Biochemist: What is the target, and where does the binder sit on it?

The target is a helix-hairpin-helix protein, or one domain of it: MTGKPSTLLTARSVSILCGMQQPSAGLPAALGRPAARALEAAGYYVIADLEGASERELLALHGVGPKAIRILRENGVELAP

The starting binder is a nanobody, numbered sequentially rather than by an antibody scheme: QVQLVESGGGLVQAGGTLKLSCAASGSYDYIVLMAWYRQAPGKQRELVASITQYGGTNYADSVKGRFTISKDNAENTLYLRMNSLKPEDTAVYYCKALVLQDGRYITYWGQGTQVTVSS

Structure prediction before any mutation:
């Protein structure tokens, strides 16, 4: 650990912590606003929040359809059934 | 490019303890999430535990209270301490890293380490 631990807002990882988000660390832009808002309302703010989440439960969210699920998987998320 | 190397698997008696390690090496901007998955013969791969870049953890219900995920950020090593092992924990355990590199999310998997719990 060589520098300051700006634990929440380092120059490269800025804004992920404390609820701030970097574009590269947030939800994929390809989701579109309806799906992104639905996921955020359910408590998923960054892509890492979705690891292991149930596909069935995500599809039950209004605004989240099969396209959203495909996009999440394309971005490296592994979902449960 | 990231390489993940798991170690620490083996044969253990029911009720026993194992500690798995996963060393990450290579080039990346940073690791967004690391996780342990397991796959028993004839079953789908399932999440065991995950840890985010900010330290948030998640566990499968079947392992809560028995397994602990942790990481050493200075050495980019992921750990899984498994206590009170049961025969149903028998599986190949895989390390996963989701990394950010050049604005893209990239998934890397290790080759897996076998854990066998005998009764």
């Amino acid at each position: 650990m060589t520098g300051k631990p700006s634990t929440l807002l380092t120059a490269r990882s800025v804004s992920i912590l404390c609820g701030m988000q970097q574009p590269s660390a947030g939800l994929p832009a390809a989701l579109g606003r309806p799906a992104a808002r639905a996921l955020e309302a359910a408590g998923y703010y960054v892509i890492a929040d979705l690891e292991g989440a149930s596909e069935r439960e995500l599809l039950a969210l209004h605004g989240v359809g099969p396209k959203a699920i495909r996009i999440l998987r394309e971005n490296g998320v592994e979902l449960a059934p | 490019q990231v390489q993940l190397v798991e170690s620490g698997g083996g044969l253990v008696q029911a009720g026993g303890t194992l500690k798995l390690s996963c060393a990450a090496s290579g080039s990346y901007d940073y690791i967004v999430l690391m996780a342990w998955y397991r796959q028993a013969p004839g079953k789908q791969r399932e999440l065991v535990a995950s840890i985010t870049q900010y330290g948030g953890t998640n566990y499968a219900d079947s392992v809560k209270g028995r397994f602990t995920i942790s990481k050493d950020n200075a050495e980019n090593t992921l750990y899984l301490r498994m206590n009170s092992l049961k025969p149903e924990d028998t599986a190949v355990y895989y390390c996963k890293a989701l990394v950010l590199q050049d604005g893209r999310y990239i998934t890397y998997w290790g080759q897996g380490t076998q854990v066998t719990v005998s009764s």

Structural biologist: All structures and effects here are computed, not measured. The site combines helices and loops. Binder Leu33 and Thr52 rest against target Ala48. Target Glu51 touches binder Leu33, hydrogen-bonds with binder Tyr37 and forms a salt bridge with binder Lys96, while target Glu78 pairs with binder Arg45. The binder's CDR3 loop lies against target Ser24, Ile47, Asn75 and Gly76. Residues belong to the binder unless I assign them to the target, and each variant is compared with the baseline, the best design so far.

Biochemist: Does p.Tyr30Leu/p.Tyr105Trp strengthen binding?

Structural biologist: No, predicted binding stays about the same, so the baseline stands. In a shifted pose, Trp105 covers more surface but loses tyrosine's hydrogen bond to the target Ser24 backbone, perhaps an even trade. Leu30 only grazes target Leu9.

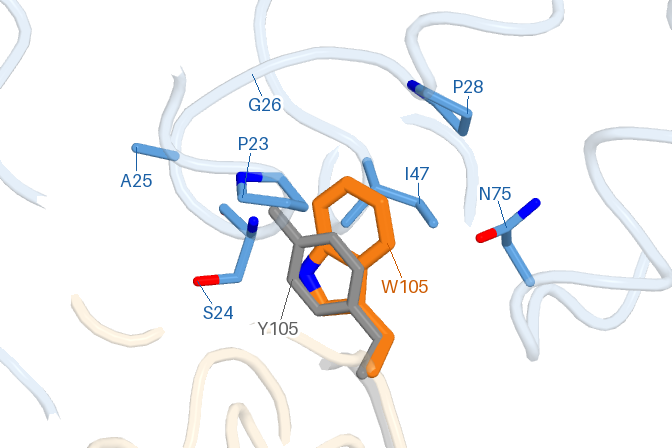
The p.Tyr105Trp site, old binder superposed on the new pose, with the old side chain gray, the new orange, and target residues including Ser24 and Ile47 blue. These views use one predicted model apiece and draw its polar contacts as dashes; some don't hold up in repeat predictions, and the text doesn't count them.

Biochemist: After p.Asn58Thr/p.Thr107Asp, does the binder attach better?

Structural biologist: No, it is predicted to attach less well, with no reliable pose. Asn58 only brushes target Glu51, but Thr107 hydrogen-bonds to the target Gly76 backbone. Aspartate may be unwelcome on this acidic face.

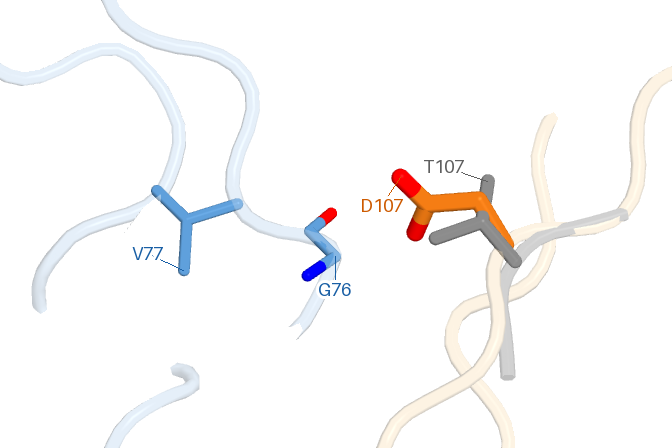
The p.Thr107Asp site by target Gly76 and Val77, with the variant superposed on the earlier pose.

Biochemist: How does p.Tyr30Ile/p.Leu33Asn affect the bound state?

Structural biologist: The modelled bound state is destabilised, and its geometry is uncertain. Tyr30 has no steady partner here, whereas Leu33 lies against target Ala48 and Glu51. Losing that nonpolar cover is the likelier cause.

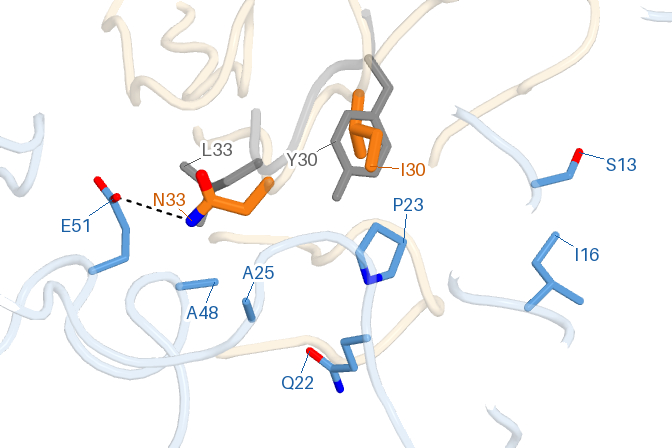
The p.Tyr30Ile/p.Leu33Asn sites with target Gln22, Ala48 and Glu51.

Biochemist: Is p.Asp29Asn/p.Val32Tyr enhancing, neutral or detrimental for affinity?

Structural biologist: Detrimental, by prediction, and no trustworthy pose emerges. Asp29 makes no lasting contact, and Val32 just reaches target Ala48. A tyrosine ring may be too bulky there.

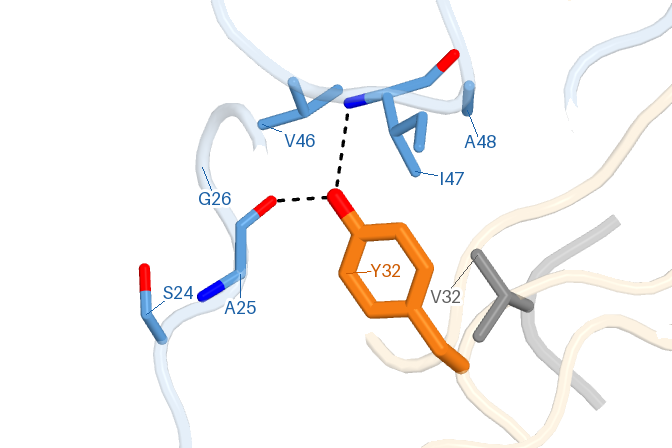
The p.Val32Tyr site with target Ala25, Ile47 and Ala48.

Biochemist: True or false: p.Val32Arg/p.Tyr105Arg changes binding very little.

Structural biologist: False; predicted binding deteriorates, and the binder cannot be placed with confidence. Val32 and Tyr105 sit by target Ala48 and Ile47 respectively, a nonpolar patch that probably offers long, charged side chains little compensation for shedding water.

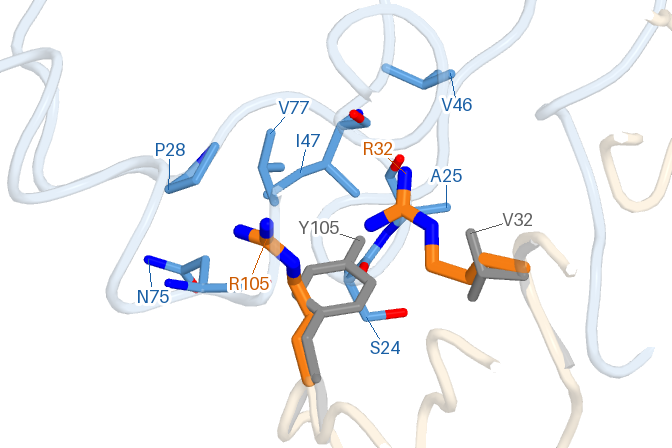
The p.Val32Arg/p.Tyr105Arg sites by target Ser24, Ile47 and Asn75, with the variant superposed on the earlier pose.

Biochemist: Would p.Tyr54Phe/p.Tyr105Asn make a poorer binder?

Structural biologist: No, it is expected to be about as good, and the baseline stays. Neither ring at 54 engages steadily. As the pose shifts, Asn105 gives up target Ser24 and Ile47 but hydrogen-bonds to target Asn75, suggesting that 105 need not be aromatic.

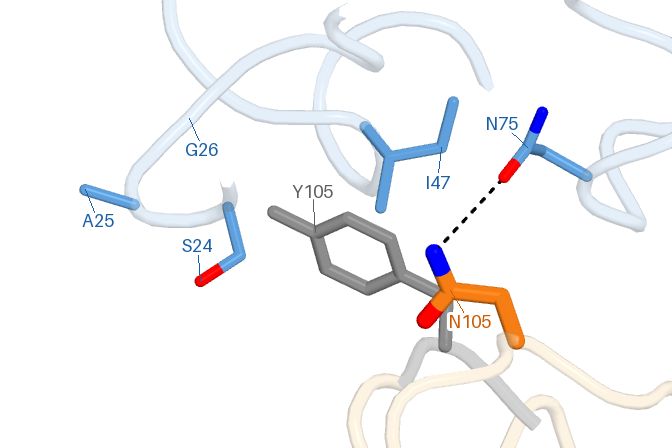
The p.Tyr105Asn site with target Ser24, Ile47 and Asn75.

Biochemist: Does p.Gln53Asp/p.Tyr105Pro strengthen binding?

Structural biologist: Yes, predicted binding strengthens, and this becomes the baseline. Asp53 hydrogen-bonds to target Ser24, where glutamine has no steady contact. Of tyrosine's partners, Pro105 keeps only target Asn75. The pose shifts, bringing Val32 onto target Ala25 and Tyr54 onto target Val46. Compact proline may let the other loops settle closer, though neither substitution can be credited alone.

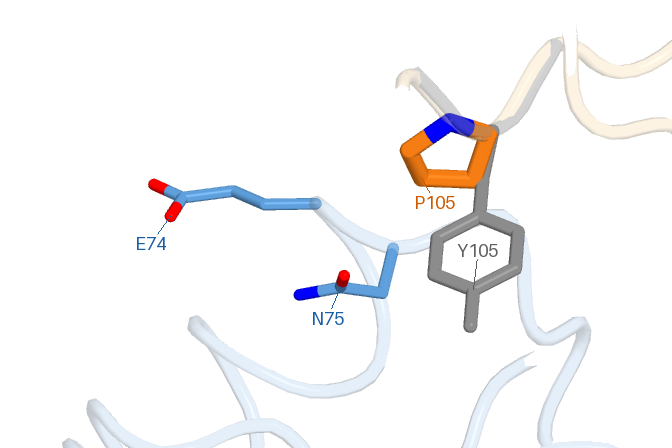
The p.Tyr105Pro site by target Glu74 and Asn75, old binder superposed on the new pose.

Biochemist: After p.Leu100Gly/p.Pro105Ser, does it attach better?

Structural biologist: No, less well in the prediction, with no dependable pose. Leu100 leans on target Ala25 and Pro105 on target Asn75. Glycine and serine offer less nonpolar surface and probably loosen CDR3.

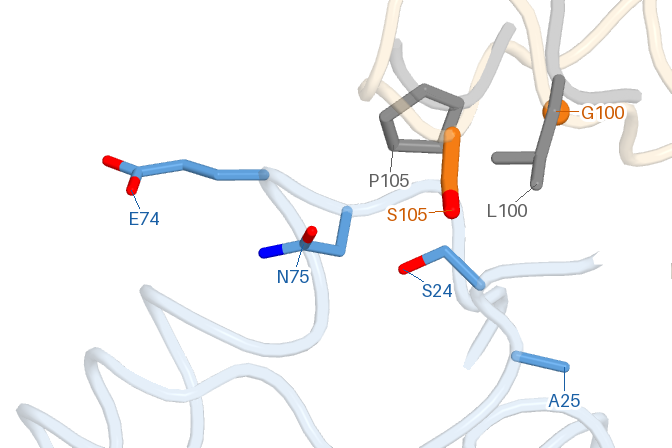
The p.Leu100Gly/p.Pro105Ser sites with target Ala25 and Asn75.

Biochemist: What does p.Val32Ile/p.Gly56Ser do to the bound state?

Structural biologist: The computed bound state is stabilised, and both substitutions carry forward. Ile32 keeps valine's contact with target Ala48 but not target Ala25, and position 56 has no steady partner either way. The contacts do not explain this gain.

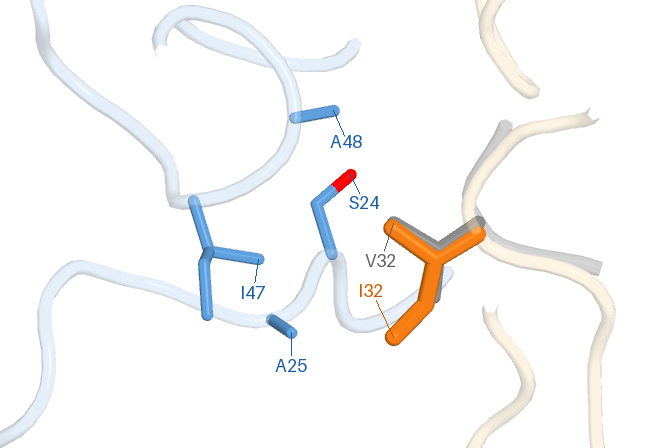
The p.Val32Ile site with target Ala25, Ile47 and Ala48.

Biochemist: How would you classify the effect of p.Tyr30Ile/p.Leu98Ile?

Structural biologist: Detrimental to predicted affinity. Position 30 loses its current contact with target Gln22, while Ile98 still meets target Gly76. The shifted pose brings Leu100 against target Ala25, but separates Ile32 from target Ala48 and breaks Thr107's hydrogen bond, so the cost may extend beyond the substituted positions.

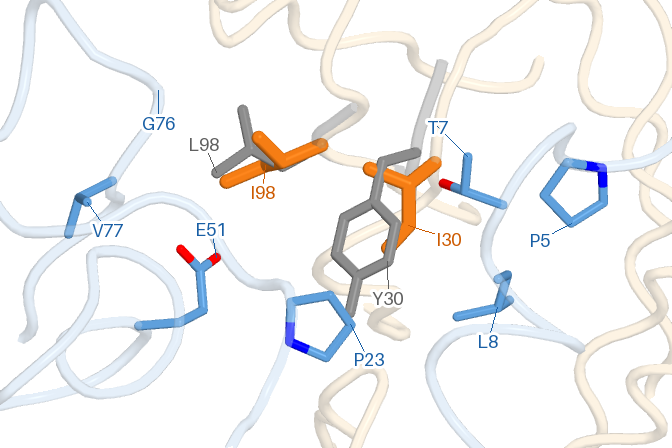
The p.Tyr30Ile/p.Leu98Ile sites with target Pro23, Glu51 and Gly76, old binder superposed on the new pose.

Biochemist: True or false: p.Asn58Lys/p.Thr107His makes little difference.

Structural biologist: False; predicted binding deteriorates sharply, leaving no credible pose. Lysine might seem suited to target Glu51, which Asn58 skims, but histidine may crowd target Gly76, where threonine hydrogen-bonds. Their effects cannot be separated.

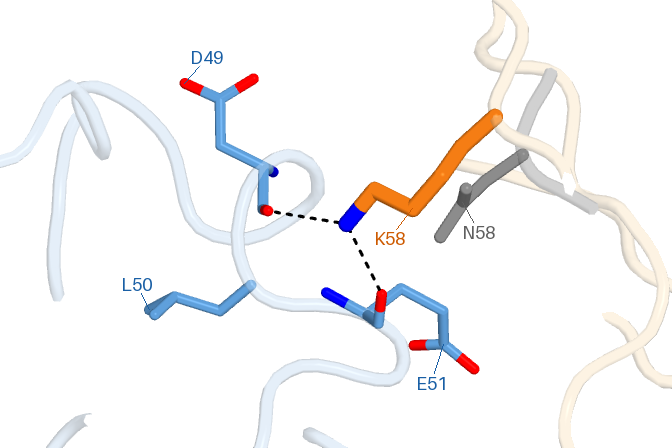
The p.Asn58Lys site with target Asp49, Leu50 and Glu51.

Biochemist: Suppose p.Leu33Phe/p.Ser50Asp is present. Is the binder poorer?

Structural biologist: Yes, it is predicted to be far poorer, with its placement unresolved. Ser50 lightly touches target Glu51, so aspartate could repel that carboxylate. Phenylalanine also adds bulk where Leu33 fits against target Ala48 and Glu51.

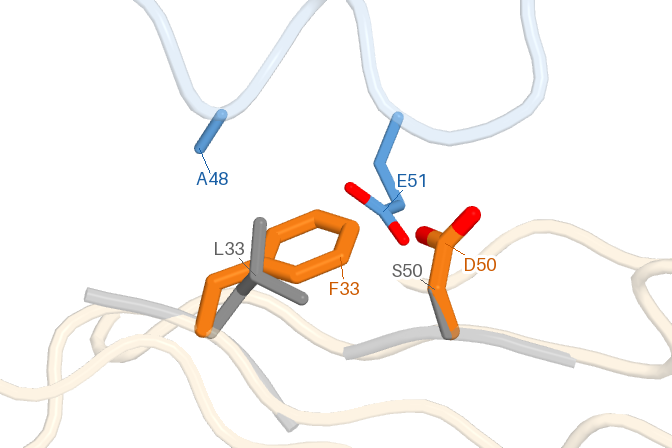
The p.Leu33Phe/p.Ser50Asp sites by target Ala48 and Glu51, with the variant superposed on the earlier pose.

Biochemist: Does p.Ile106Val/p.Thr107Ala strengthen binding?

Structural biologist: Yes, predicted binding strengthens greatly, making this the baseline. Position 106 has no steady contact before or after. Ala107 trades threonine's hydrogen bond for packing against target Gly76, and Ile32 and Pro105 both gain target Ile47. A smaller side chain may allow a closer approach, which fits the aspartate and histidine results, although Val106 could contribute indirectly.

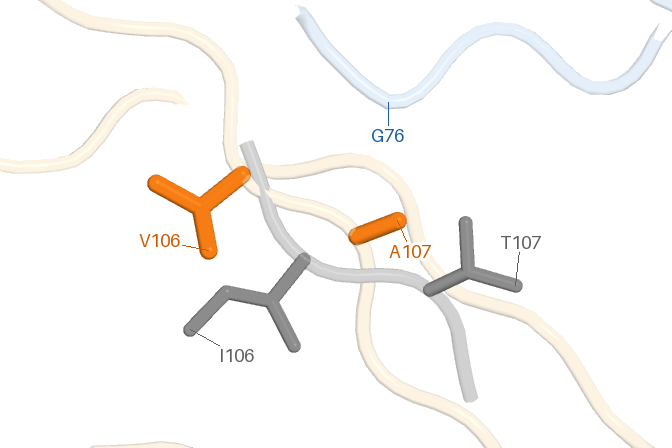
The p.Ile106Val/p.Thr107Ala sites with target Gly76.

Biochemist: With p.Tyr28Phe/p.Tyr54Val, does it attach better than before?

Structural biologist: No, modelled attachment is weaker. In this baseline, Tyr54 spreads over target Ser24, Val46 and Ala48 and hydrogen-bonds to target Asp49; valine keeps none of that. The pose shifts and Leu33 leaves target Ala48. Phe28, Ile31, Met34 and Asn76 gain contacts at the target's N-terminus, apparently without compensating.

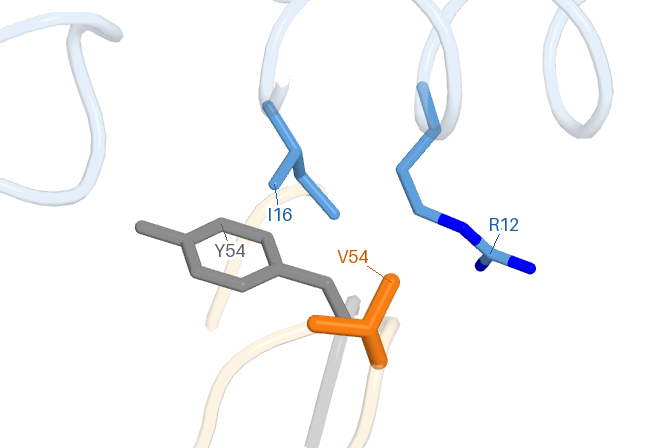
The p.Tyr54Val site with target Arg12 and Ile16, old binder superposed on the new pose.

Biochemist: How would you characterise the impact of p.Ile32Leu/p.Tyr54His?

Structural biologist: The predicted complex is destabilised. In a shifted pose, Leu32 keeps target Ala25 but loses target Ile47 and Ala48, and His54 holds none of tyrosine's contacts. Branching at 32 and ring size at 54 may both matter.

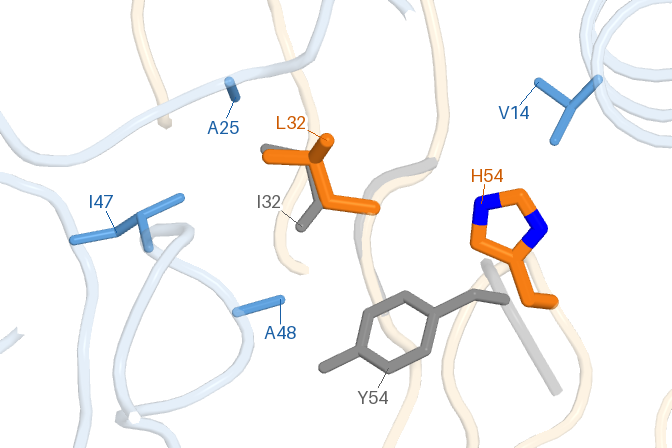
The p.Ile32Leu/p.Tyr54His sites with target Ala25, Ile47 and Ala48, old binder superposed on the new pose.

Biochemist: Is p.Tyr30Phe/p.Tyr54Gly enhancing, neutral or detrimental?

Structural biologist: Strongly detrimental to computed affinity. Tyr30 now hydrogen-bonds to the backbone of target Pro23 and Ala25. Phenylalanine lacks its hydroxyl and, in a different pose, meets target Leu9 and Leu17, while Gly54 holds nothing steadily. Removing both tyrosines plausibly releases two anchors at once.

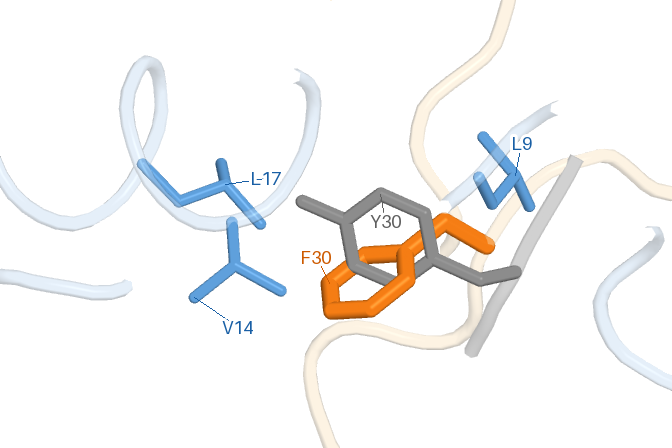
The p.Tyr30Phe site with target Leu9, Val14 and Leu17, old binder superposed on the new pose.

Biochemist: True or false: p.Tyr30Gly/p.Leu33Phe hardly changes binding.

Structural biologist: False; modelled binding deteriorates. The pose shifts, yet Phe33 retains target Ala48 and Glu51, whereas Gly30 loses tyrosine's hydrogen bonds. That points toward position 30 without proving it.

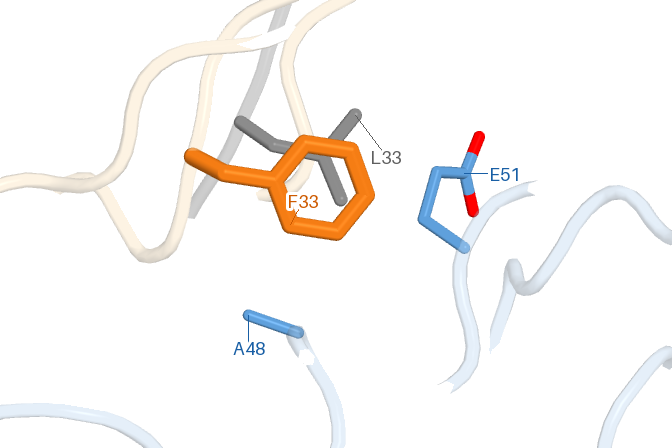
The p.Leu33Phe site with target Ala48 and Glu51.

Biochemist: Would p.Ile32Leu/p.Leu98Asn make it a poorer binder?

Structural biologist: Yes, a far poorer one by prediction, with no convincing pose. Ile32 and Leu98 both press on target Ile47, and Leu98 also covers target Gly76. Reshaping one and making the other polar probably disrupts this hydrophobic cluster.

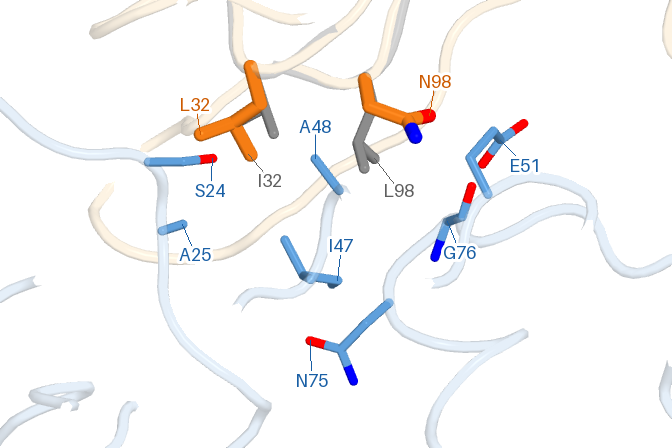
The p.Ile32Leu/p.Leu98Asn sites by target Ile47, Ala48 and Gly76, with the variant superposed on the earlier pose.

Biochemist: Which design is best overall?

Structural biologist: The one carrying p.Val32Ile/p.Gln53Asp/p.Gly56Ser/p.Tyr105Pro/p.Ile106Val/p.Thr107Ala. It is predicted to bind far better than the start, with a confidently modelled interface.

Its sequence is: QVQLVESGGGLVQAGGTLKLSCAASGSYDYIILMAWYRQAPGKQRELVASITDYGSTNYADSVKGRFTISKDNAENTLYLRMNSLKPEDTAVYYCKALVLQDGRPVAYWGQGTQVTVSS

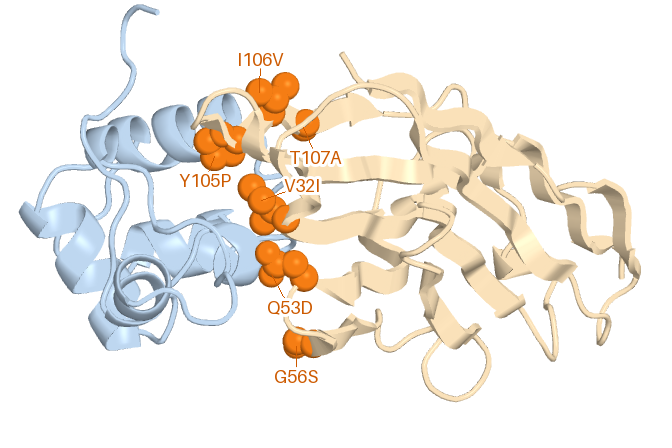
The whole final complex, target pale blue and binder pale orange, with side chains that differ from the start as orange spheres.

Biochemist: So what does this target want from a binder?

Structural biologist: The predictions favor a nonpolar centre: Ile32, Leu98 and Pro105 around target Ile47, Leu33 on target Ala48 alongside Thr52, and a small Ala107 against target Gly76. Around it they favor hydrogen-bonding side chains, with Tyr30 reaching the target's loop backbone, Asp53 meeting target Ser24, and Tyr54 supplying both a broad ring and a bond to target Asp49. Tyr37, Arg45 and Lys96 complement target Glu51 and Glu78, and Trp109 rests on the latter, though no variant tests these four.

The predictions disfavor bulk or charge at 32 and 107, asparagine at 33 or 98, an acid beside target Glu51, and replacing Tyr30 or Tyr54 once they are engaged. Because every variant pairs two substitutions, each of these preferences remains an inference.